# Reading an antibody interface with a DUF1284 protein

The starting design is an antibody Fv whose heavy chain rests on a target helix while its light chain lies across neighbouring strands and the N-terminus. The target is a DUF1284 domain-containing protein from Candidatus Methanoperedenaceae, possibly just one domain of it. All structures and outcomes here come from computer prediction, and none has been checked by experiment.

Target: MIPKLRGHHLICLHFFKGEGYSEEFIKNIYNVLKNQKMKVADGADDICTKCPNLVEGKCASREYSDEDIRAQDTEALRLLELEPGMVVGWQNIAEMLPPILDEWRARFCNECKYSKVCFG

Starting design: VH: QVQLQQSGTELKKPGASVKISCKATGYKFRPFGAEWIKQRPGHGLEWIGEIYTRSGIANYNENFKGKATFTANTSSNTVYMQLSSLTSEDSAVYYCARTGLTLTPAYWGQGTLVTVSA VL: DIVMTQSQKFMSTSVGDRVSVTCKASQNIDDAVAWYQEKPGQSPKTLIYSADTRASGVPDRFTGSASGTDFTLTITNVQSEDLAEYFCQQYASDPDTFGGGTKLEIK

Structure prediction before any mutation:
């Protein structure tokens, strides 16, 4: 089966270093990323299935509402020029990141608690 | 308009090598991946592998490891495939192709005929 | 490797007809299927991807569909320019693999 990834996961997981998350969540991320092909998801994805913040199909935390996360997804897909349902290559996304990364970081990473981990 | 221009027909003897080029022009954004596909009569289409031009990472079909080697020149938007130790089984039309944002070839080169004969 | 089987190697039809080219995957590949048209003397052209999405510029008489691991390219109102070989491809798992092709002849 092709794993599903939501918009912001297509960008942010390229910088994932395994810090700040439960062992079970981290293991799920690496299992999902073993597959080099991903299906673009609308909303909660295969990463979210092991996330403690997933309630009734919606992802929310103290810092971010489900609406906030979906807005990040929408912008990620706009920058990558992708739509839900498309099958994409993990490395193809990586090749596209440099031209969009400054805009992404400026909009979403400056106040993100993981910014130093991802780019530090 | 995206165009993929491949190098011309090659006539080779068994044991030789050949290097096929594929240059992208008219592309609105930088190339970031190219694929190579082999077509023989009676064998259909075979995916040889892909190369990502920014990173230089190549991913090969196991059946072509040791046979095919990909390289790229990002400043000229050109990718290359070298085939080594040619045999008659390597006689085929070889296509380069580019995927857009999906994994499927969006644009195909015109093909390069390689003929291997004694 | 995932095997893509096109059981019909040749099909013959007439202008105006409806034909279906079939392709079967050896395992579940979701909708990660593409269809290509290769006209005589031309390189392949992408017709369909994601099982049922037409590529830009492809006439709406070409449609793709899926049922489980069975995939179908349907051509309605066949035109003389549809003389070609048609290939399916899976891209769900490396290596990408193609069907053996179906040559469509038009009377």
């Amino acid at each position: 089966m092709i794993p599903k990834l939501r918009g912001h996961h297509l960008i942010c997981l390229h910088f994932f270093k395994g810090e700040g998350y439960s062992e079970e969540f981290i293991k799920n991320i690496y299992n999902v990323l073993k597959n080099q092909k991903m299906k673009v998801a609308d909303g909660a994805d295969d990463i979210c299935t092991k996330c403690p913040n997933l309630v009734e199909g919606k992802c929310a935390s103290r810092e971010y509402s489900d609406e906030d996360i979906r807005a990040q997804d929408t912008e990620a897909l706009r920058l990558l020029e992708l739509e839900p349902g498309m099958v994409v290559g993990w490395q193809n996304i990586a090749e596209m990141l440099p031209p969009i990364l400054d805009e992404w970081r400026a909009r979403f990473c400056n106040e993100c608690k993981y910014s130093k981990v991802c780019f530090g | 308009q995206v165009q993929l221009q491949q190098s011309g027909t090659e006539l080779k003897k068994p044991g030789a090598s050949v290097k096929i080029s594929c240059k992208a022009t008219g592309y609105k954004f930088r190339p970031f991946g190219a694929e190579w596909i082999k077509q023989r009569p009676g064998h259909g289409l075979e995916w040889i592998g892909e190369i990502y031009t920014r990173s230089g990472i190549a991913n090969y079909n196991e059946n072509f490891k040791g046979k095919a080697t990909f390289t790229a020149n990002t400043s000229s938007n050109t990718v290359y495939m070298q085939l080594s130790s040619l045999t008659s089984e390597d006689s085929a039309v070889y296509y380069c192709a580019r995927t857009g944002l999906t994994l499927t070839p969006a644009y195909w080169g015109q093909g390069t005929l390689v003929t291997v004969s004694a | 490797d995932i095997v893509m089987t096109q059981s019909q190697k040749f099909m013959s039809t007439s202008v105006g007809d409806r034909v279906s080219v079939t392709c079967k995957a050896s395992q579940n590949i979701d909708d990660a299927v593409a269809w290509y048209q290769e006209k005589p003397g031309q390189s392949p052209k992408t017709l369909i991807y994601s099982a049922d999405t037409r590529a830009s510029g492809v006439p709406d008489r070409f449609t793709g569909s899926a049922s489980g691991t069975d995939f179908t390219l349907t051509i309605t109102n066949v035109q003389s320019e549809d003389l070609a070989e048609y290939f399916c491809q899976q891209y769900a798992s490396d290596p990408d693999t193609f069907g053996g092709g179906t040559k469509l002849e038009i009377k």

Numbering is sequential along each chain. Binder residues are labelled heavy-chain or light-chain, and unlabelled ones belong to the target.

On the helix, heavy-chain Tyr52 lies against Gln91, Asn92 and Glu95, while heavy-chain Arg54 and Ser55 hydrogen-bond to Glu95. On the strands, heavy-chain Leu103 covers Lys37 and Val87 through Gly89. Light-chain Asp30 and Asp31 form salt bridges with Lys39, as light-chain Asp94 and Asp96 do with Lys37. Each mutant is built on the running best, initially this design, and compared with it.

## The heavy-chain loops and the helix

With heavy-chain S55Q and light-chain S50H, the binder is expected to bind far less tightly. Heavy-chain Ser55 hydrogen-bonds to Glu95, whereas light-chain Ser50 has no lasting contact. The mutant cannot be placed reliably, so crowding by either larger side chain is only a guess.

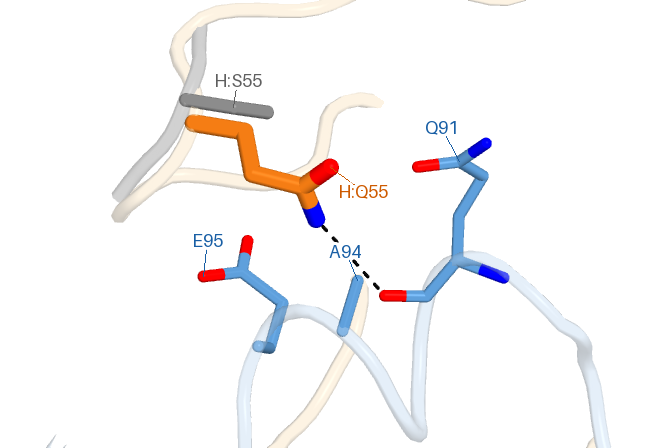
Heavy-chain S55Q near target Gln91, Ala94 and Glu95, with the old side chain gray, the new one orange and target residues blue. Here and below, any dashes link polar atoms that lie close in one sampled model; the text counts only contacts that most of the models share.

Given heavy-chain Y52K and L101W, the model would expect greatly diminished binding. A flexible cation replaces the ring on the helix, and a bulky indole replaces a leucine that grazes Leu82, Met96 and their neighbours. Either could spoil the fit, but no dependable pose shows which.

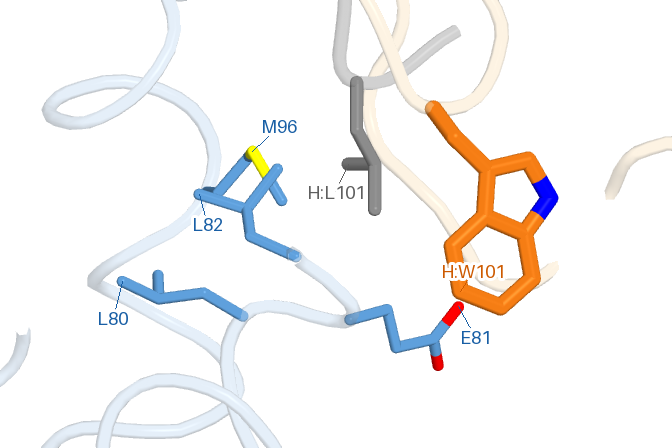
Heavy-chain L101W near target Leu80, Glu81, Leu82 and Met96.

There is reason to expect that heavy-chain R30T and Y52F make binding stronger. Heavy-chain Phe52 keeps the tyrosine's packing on Gln91, Asn92 and Glu95, so the hydroxyl appears dispensable. Heavy-chain position 30 makes no steady contact before or after, and heavy-chain Phe32 leaves Met96. The contacts do not explain the gain, but both edits enter the running best.

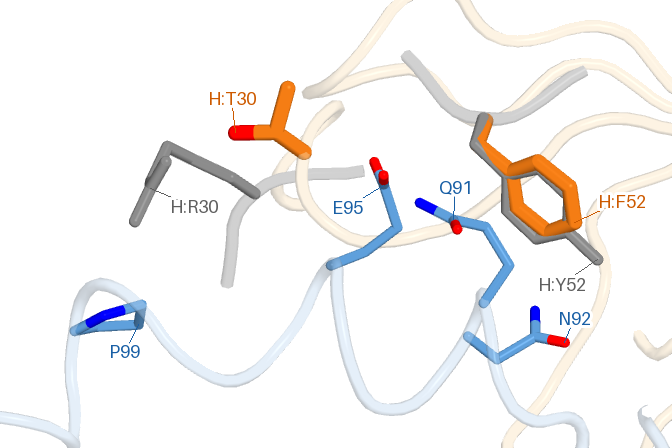
Heavy-chain Y52F and R30T with target Gln91, Asn92, Glu95 and Pro99.

With heavy-chain F52V and L101I, predicted binding is much weaker, and the pose becomes uncertain. Valine may be too short to cover the helix as the ring does, and isoleucine's branching may disturb the leucine's contact with Met96.

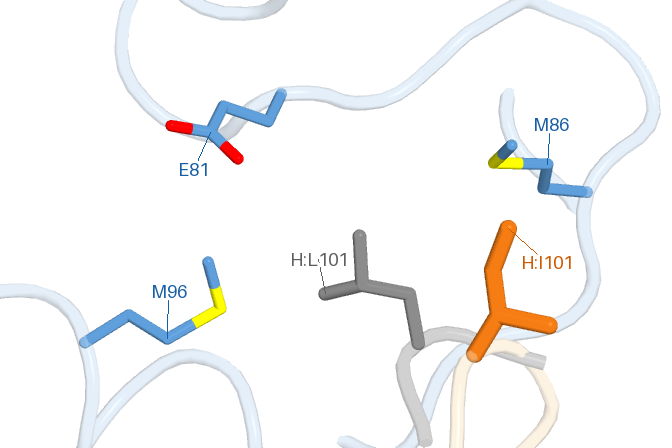
Heavy-chain L101I, overlaid on the earlier design's pose, near target Glu81, Met86 and Met96.

Given heavy-chain P31H and T53P, the model would expect diminished binding. Heavy-chain Pro31 sits against Glu95 and Met96, but histidine only brushes Met96 and Pro99, and heavy-chain position 53 loses its faint contact with Glu95. Heavy-chain Arg54 gains a salt bridge to Glu95, yet the backbone hydrogen bonds linking heavy-chain Arg54 and Ser55 to that residue disappear. Charge pairing seems a poor substitute for that backbone fit.

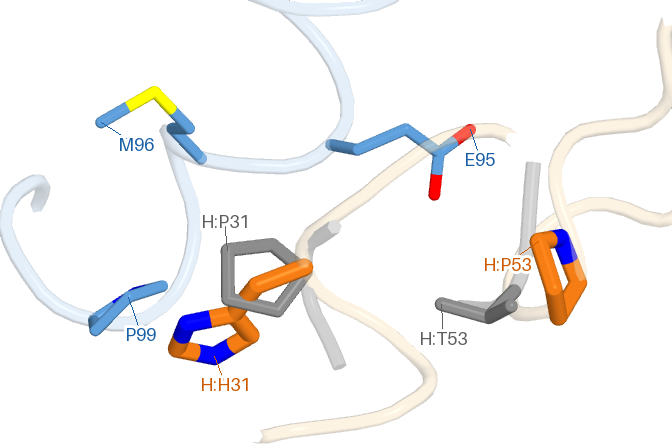
Heavy-chain P31H and T53P beside target Glu95, Met96 and Pro99.

## The N-terminus, the lysines and the helix edge

There is reason to expect that heavy-chain I57D and light-chain A92F make binding much weaker. The aspartate turns a glancing contact with Gln91 into a hydrogen bond, and the phenylalanine reaches Met1 as well as the alanine's partner, Ile2. These added contacts leave the loss unexplained, though stripping water from a carboxylate can cost more than a hydrogen bond repays.

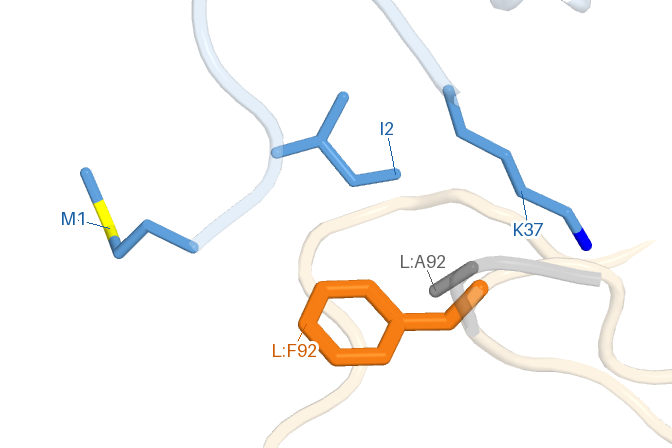
Light-chain A92F near target Met1, Ile2 and Lys37.

With light-chain D30E and A32D, the binder is expected to bind far less tightly, and no reliable pose emerges. The original aspartate lightly touches Ile2 and Lys39, and the alanine Ile2 and Val87. Putting a charge beside those nonpolar side chains is a plausible cost.

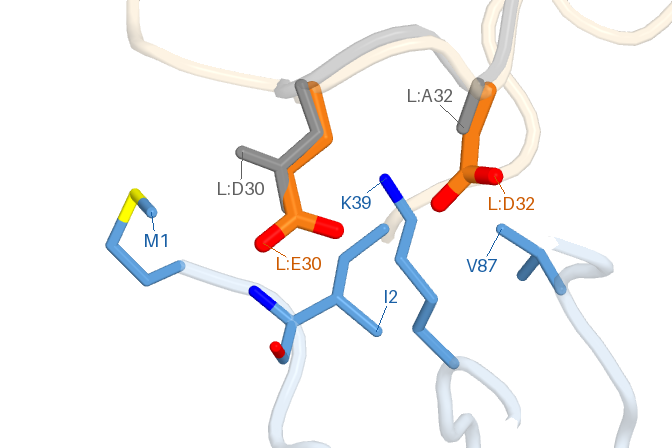
Light-chain D30E and A32D, overlaid on the earlier design's pose, near target Met1, Ile2, Lys39 and Val87.

Given light-chain D31Y and D96W, the model would expect sharply diminished binding. The aspartates' salt bridges to Lys39 and Lys37 vanish; the tyrosine finds no steady partner and the tryptophan only grazes Lys37. Light-chain Tyr91 also loses its backbone hydrogen bond to Lys37, so the damage may extend beyond charge.

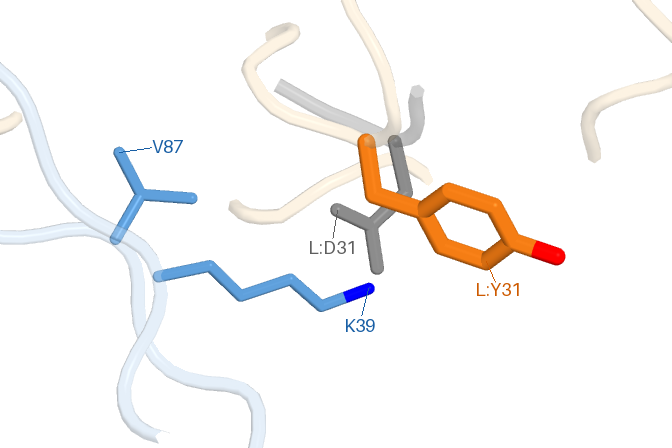
Light-chain D31Y near target Lys39 and Val87.

There is reason to expect that heavy-chain P31Y and L101P make binding weaker. The tyrosine rests on Pro99, giving up the old proline's contacts with Glu95 and Met96. Heavy-chain Pro101 keeps the leucine's contact with Met96 and adds Leu82, so the loss may lie with the tyrosine.

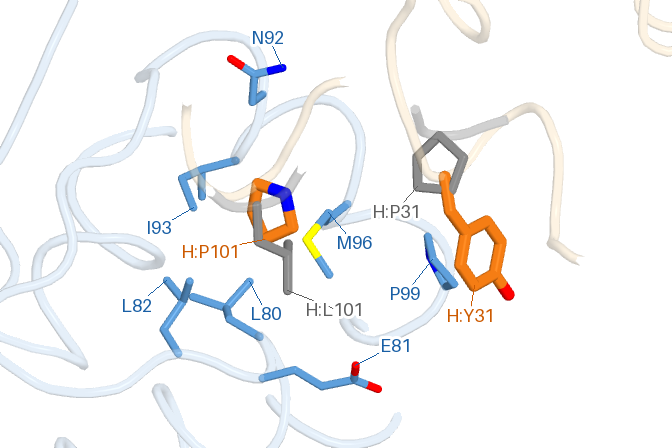
Heavy-chain L101P and P31Y among target Leu82, Asn92, Met96 and Pro99.

With light-chain A32G and A92K, predicted binding is far weaker, with no trustworthy pose. Glycine removes a methyl group near Ile2 and Val87, while lysine puts a long, charged side chain where alanine meets Ile2. Both plausibly suit this nonpolar patch poorly.

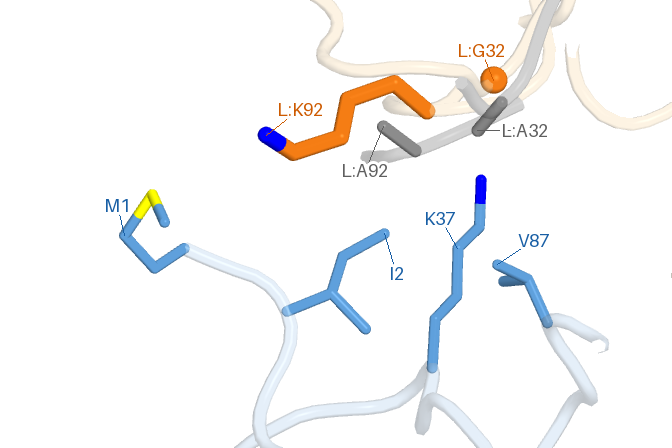
Light-chain A92K and A32G near target Met1, Ile2, Lys37 and Val87.

Given heavy-chain P31H and light-chain D96Y, the model would expect greatly diminished binding. The edits remove the proline lying on Glu95 and Met96 and an aspartate paired with Lys37. The mutant has no settled pose, and the loss cannot be divided between them.

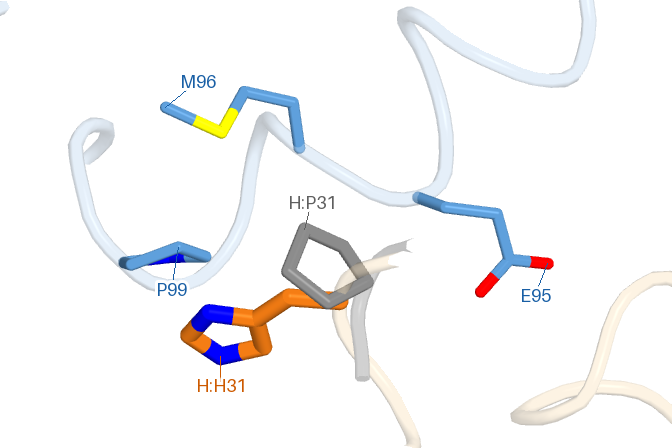
Heavy-chain P31H near target Glu95, Met96 and Pro99.

There is reason to expect that heavy-chain R54K and light-chain S93D make binding weaker. Lysine keeps the arginine's packing on Pro98 and its backbone bond to Glu95, but loses the hydrogen bond to Glu95's own backbone. The new aspartate, like the serine, merely brushes Lys37. Either the lost bond or extra charge in an already acidic loop could be responsible.

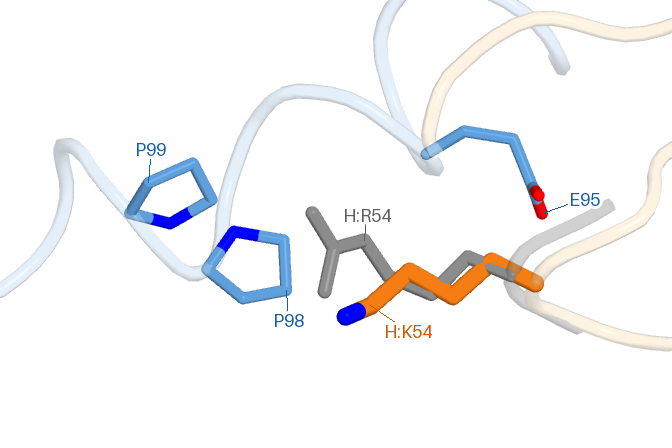
Heavy-chain R54K beside target Glu95, Pro98 and Pro99.

## The strands and the helix together

With heavy-chain L101P and light-chain T53F, the binder is expected to bind more tightly. Heavy-chain Pro101 packs on Leu82 as well as Met96 and now makes a backbone hydrogen bond with Gly89. Light-chain Phe53 spreads over Glu83, Gly85 and Met86, where threonine had no steady contact.

Heavy-chain Gly100 also bonds to Asn92, and light-chain Ala32 and Tyr49 settle on Val87 and Met86, although light-chain Ala92 leaves Ile2. The Fv seems to sit closer along the strand. Both edits are carried forward, and since L101P also appears in a weaker mutant, its own contribution remains unclear.

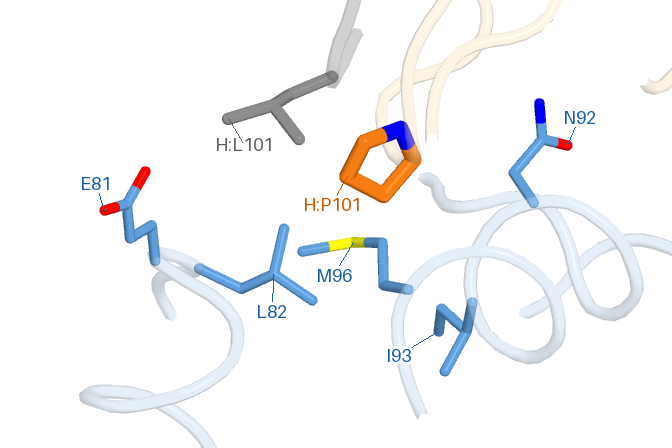
Heavy-chain L101P among target Glu81, Leu82, Asn92, Ile93 and Met96.

Given heavy-chain R54V and light-chain D31H, the model would expect essentially unaltered binding. Valine keeps the backbone bond to Glu95 and packs against it, but loses the arginine's bond to Glu95's backbone and its contact with Pro98. Histidine gives up the salt bridge to Lys39. Compensation may explain the tie: heavy-chain Thr53 now bonds to Glu95, and light-chain Asp30 takes over Lys39. The running best is unchanged.

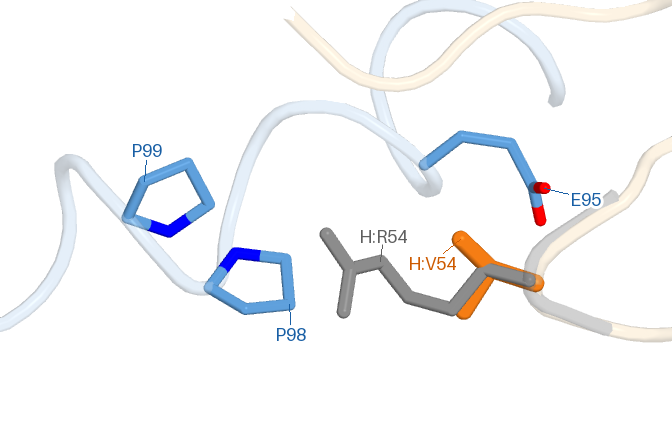
Heavy-chain R54V beside target Glu95, Pro98 and Pro99.

There is reason to expect that heavy-chain L103A and light-chain I29V make binding stronger. Alanine keeps the leucine's contact with Lys37 but releases Val88 and Gly89, while valine, like isoleucine, only grazes Ile2. Heavy-chain Ile57 now packs on Gln91, and light-chain Asp94 and Asp96 lose their salt bridges to Lys37. Less bulk may let the Fv settle better, though the contacts offer no clear explanation. Both edits join the running best.

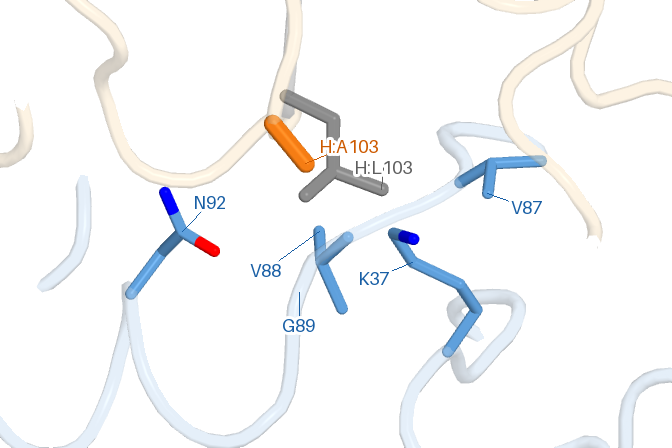
Heavy-chain L103A near target Lys37, Val87, Val88, Gly89 and Asn92.

With heavy-chain F52G and light-chain F53P, the binder is expected to bind far less tightly. Glycine retains only a trace of contact with Glu95, and proline leaves Glu83, Gly85 and Met86 uncovered. Light-chain Asp30 trades the N-terminus for Lys39. A new backbone bond between heavy-chain Ala103 and Val87 apparently cannot replace the rings.

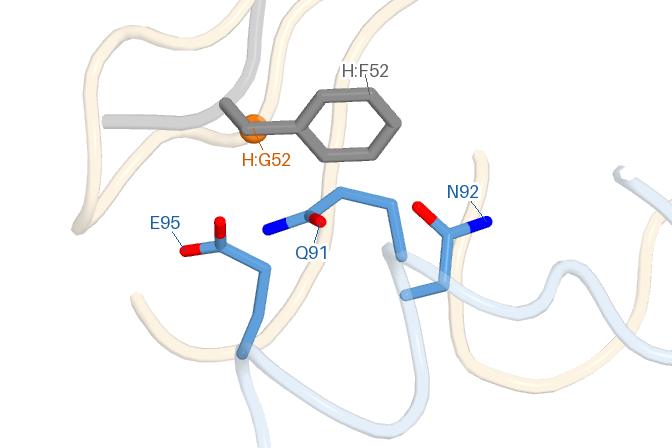
Heavy-chain F52G near target Gln91, Asn92 and Glu95.

## The whole interface

The best design overall carries heavy-chain R30T, Y52F, L101P and L103A with light-chain I29V and T53F. Its modelled interface is confident, and it is predicted to bind far better than the start.

Final design: VH: QVQLQQSGTELKKPGASVKISCKATGYKFTPFGAEWIKQRPGHGLEWIGEIFTRSGIANYNENFKGKATFTANTSSNTVYMQLSSLTSEDSAVYYCARTGPTATPAYWGQGTLVTVSA VL: DIVMTQSQKFMSTSVGDRVSVTCKASQNVDDAVAWYQEKPGQSPKTLIYSADFRASGVPDRFTGSASGTDFTLTITNVQSEDLAEYFCQQYASDPDTFGGGTKLEIK

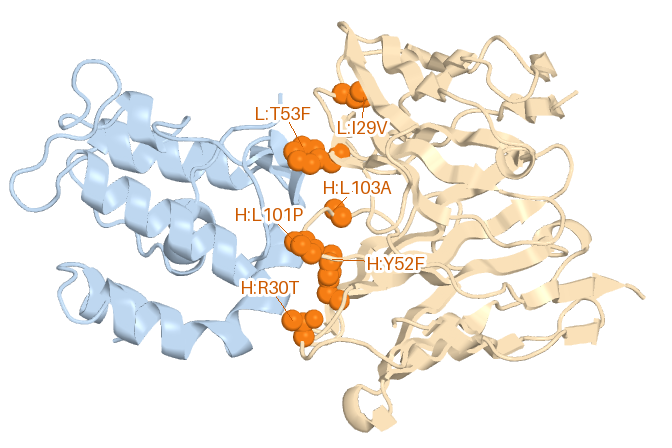
The final complex, with the target pale blue, the binder pale orange and side chains that differ from the start as orange spheres.

Because edits always came in pairs, single-position preferences are inferences. On the helix, the predictions favor an aromatic ring at heavy-chain 52 over Gln91, Asn92 and Glu95, with proline retained at heavy-chain 31. They also favor backbone hydrogen bonds to Glu95 from heavy-chain 54 and 55, with serine at 55; the arginine at 54 appears replaceable in some settings.

Along the strands, they favor compact heavy-chain Pro101 against Leu82 and Met96, small heavy-chain Ala103 by Lys37, and aromatic light-chain Phe53 over Glu83, Gly85 and Met86. Light-chain Tyr49, Ser50 and Tyr91 complete the cover of Met86 and Val87, and light-chain Asp30 holds the N-terminus. An acid near Lys39 seems useful, whereas the salt bridges to Lys37 appear expendable.

The predictions argue against losing the ring at heavy-chain 52, replacing the small alanines at light-chain 32 and 92, or putting an aromatic at light-chain 96. Overall, they favor close nonpolar packing and backbone hydrogen bonds over added charge.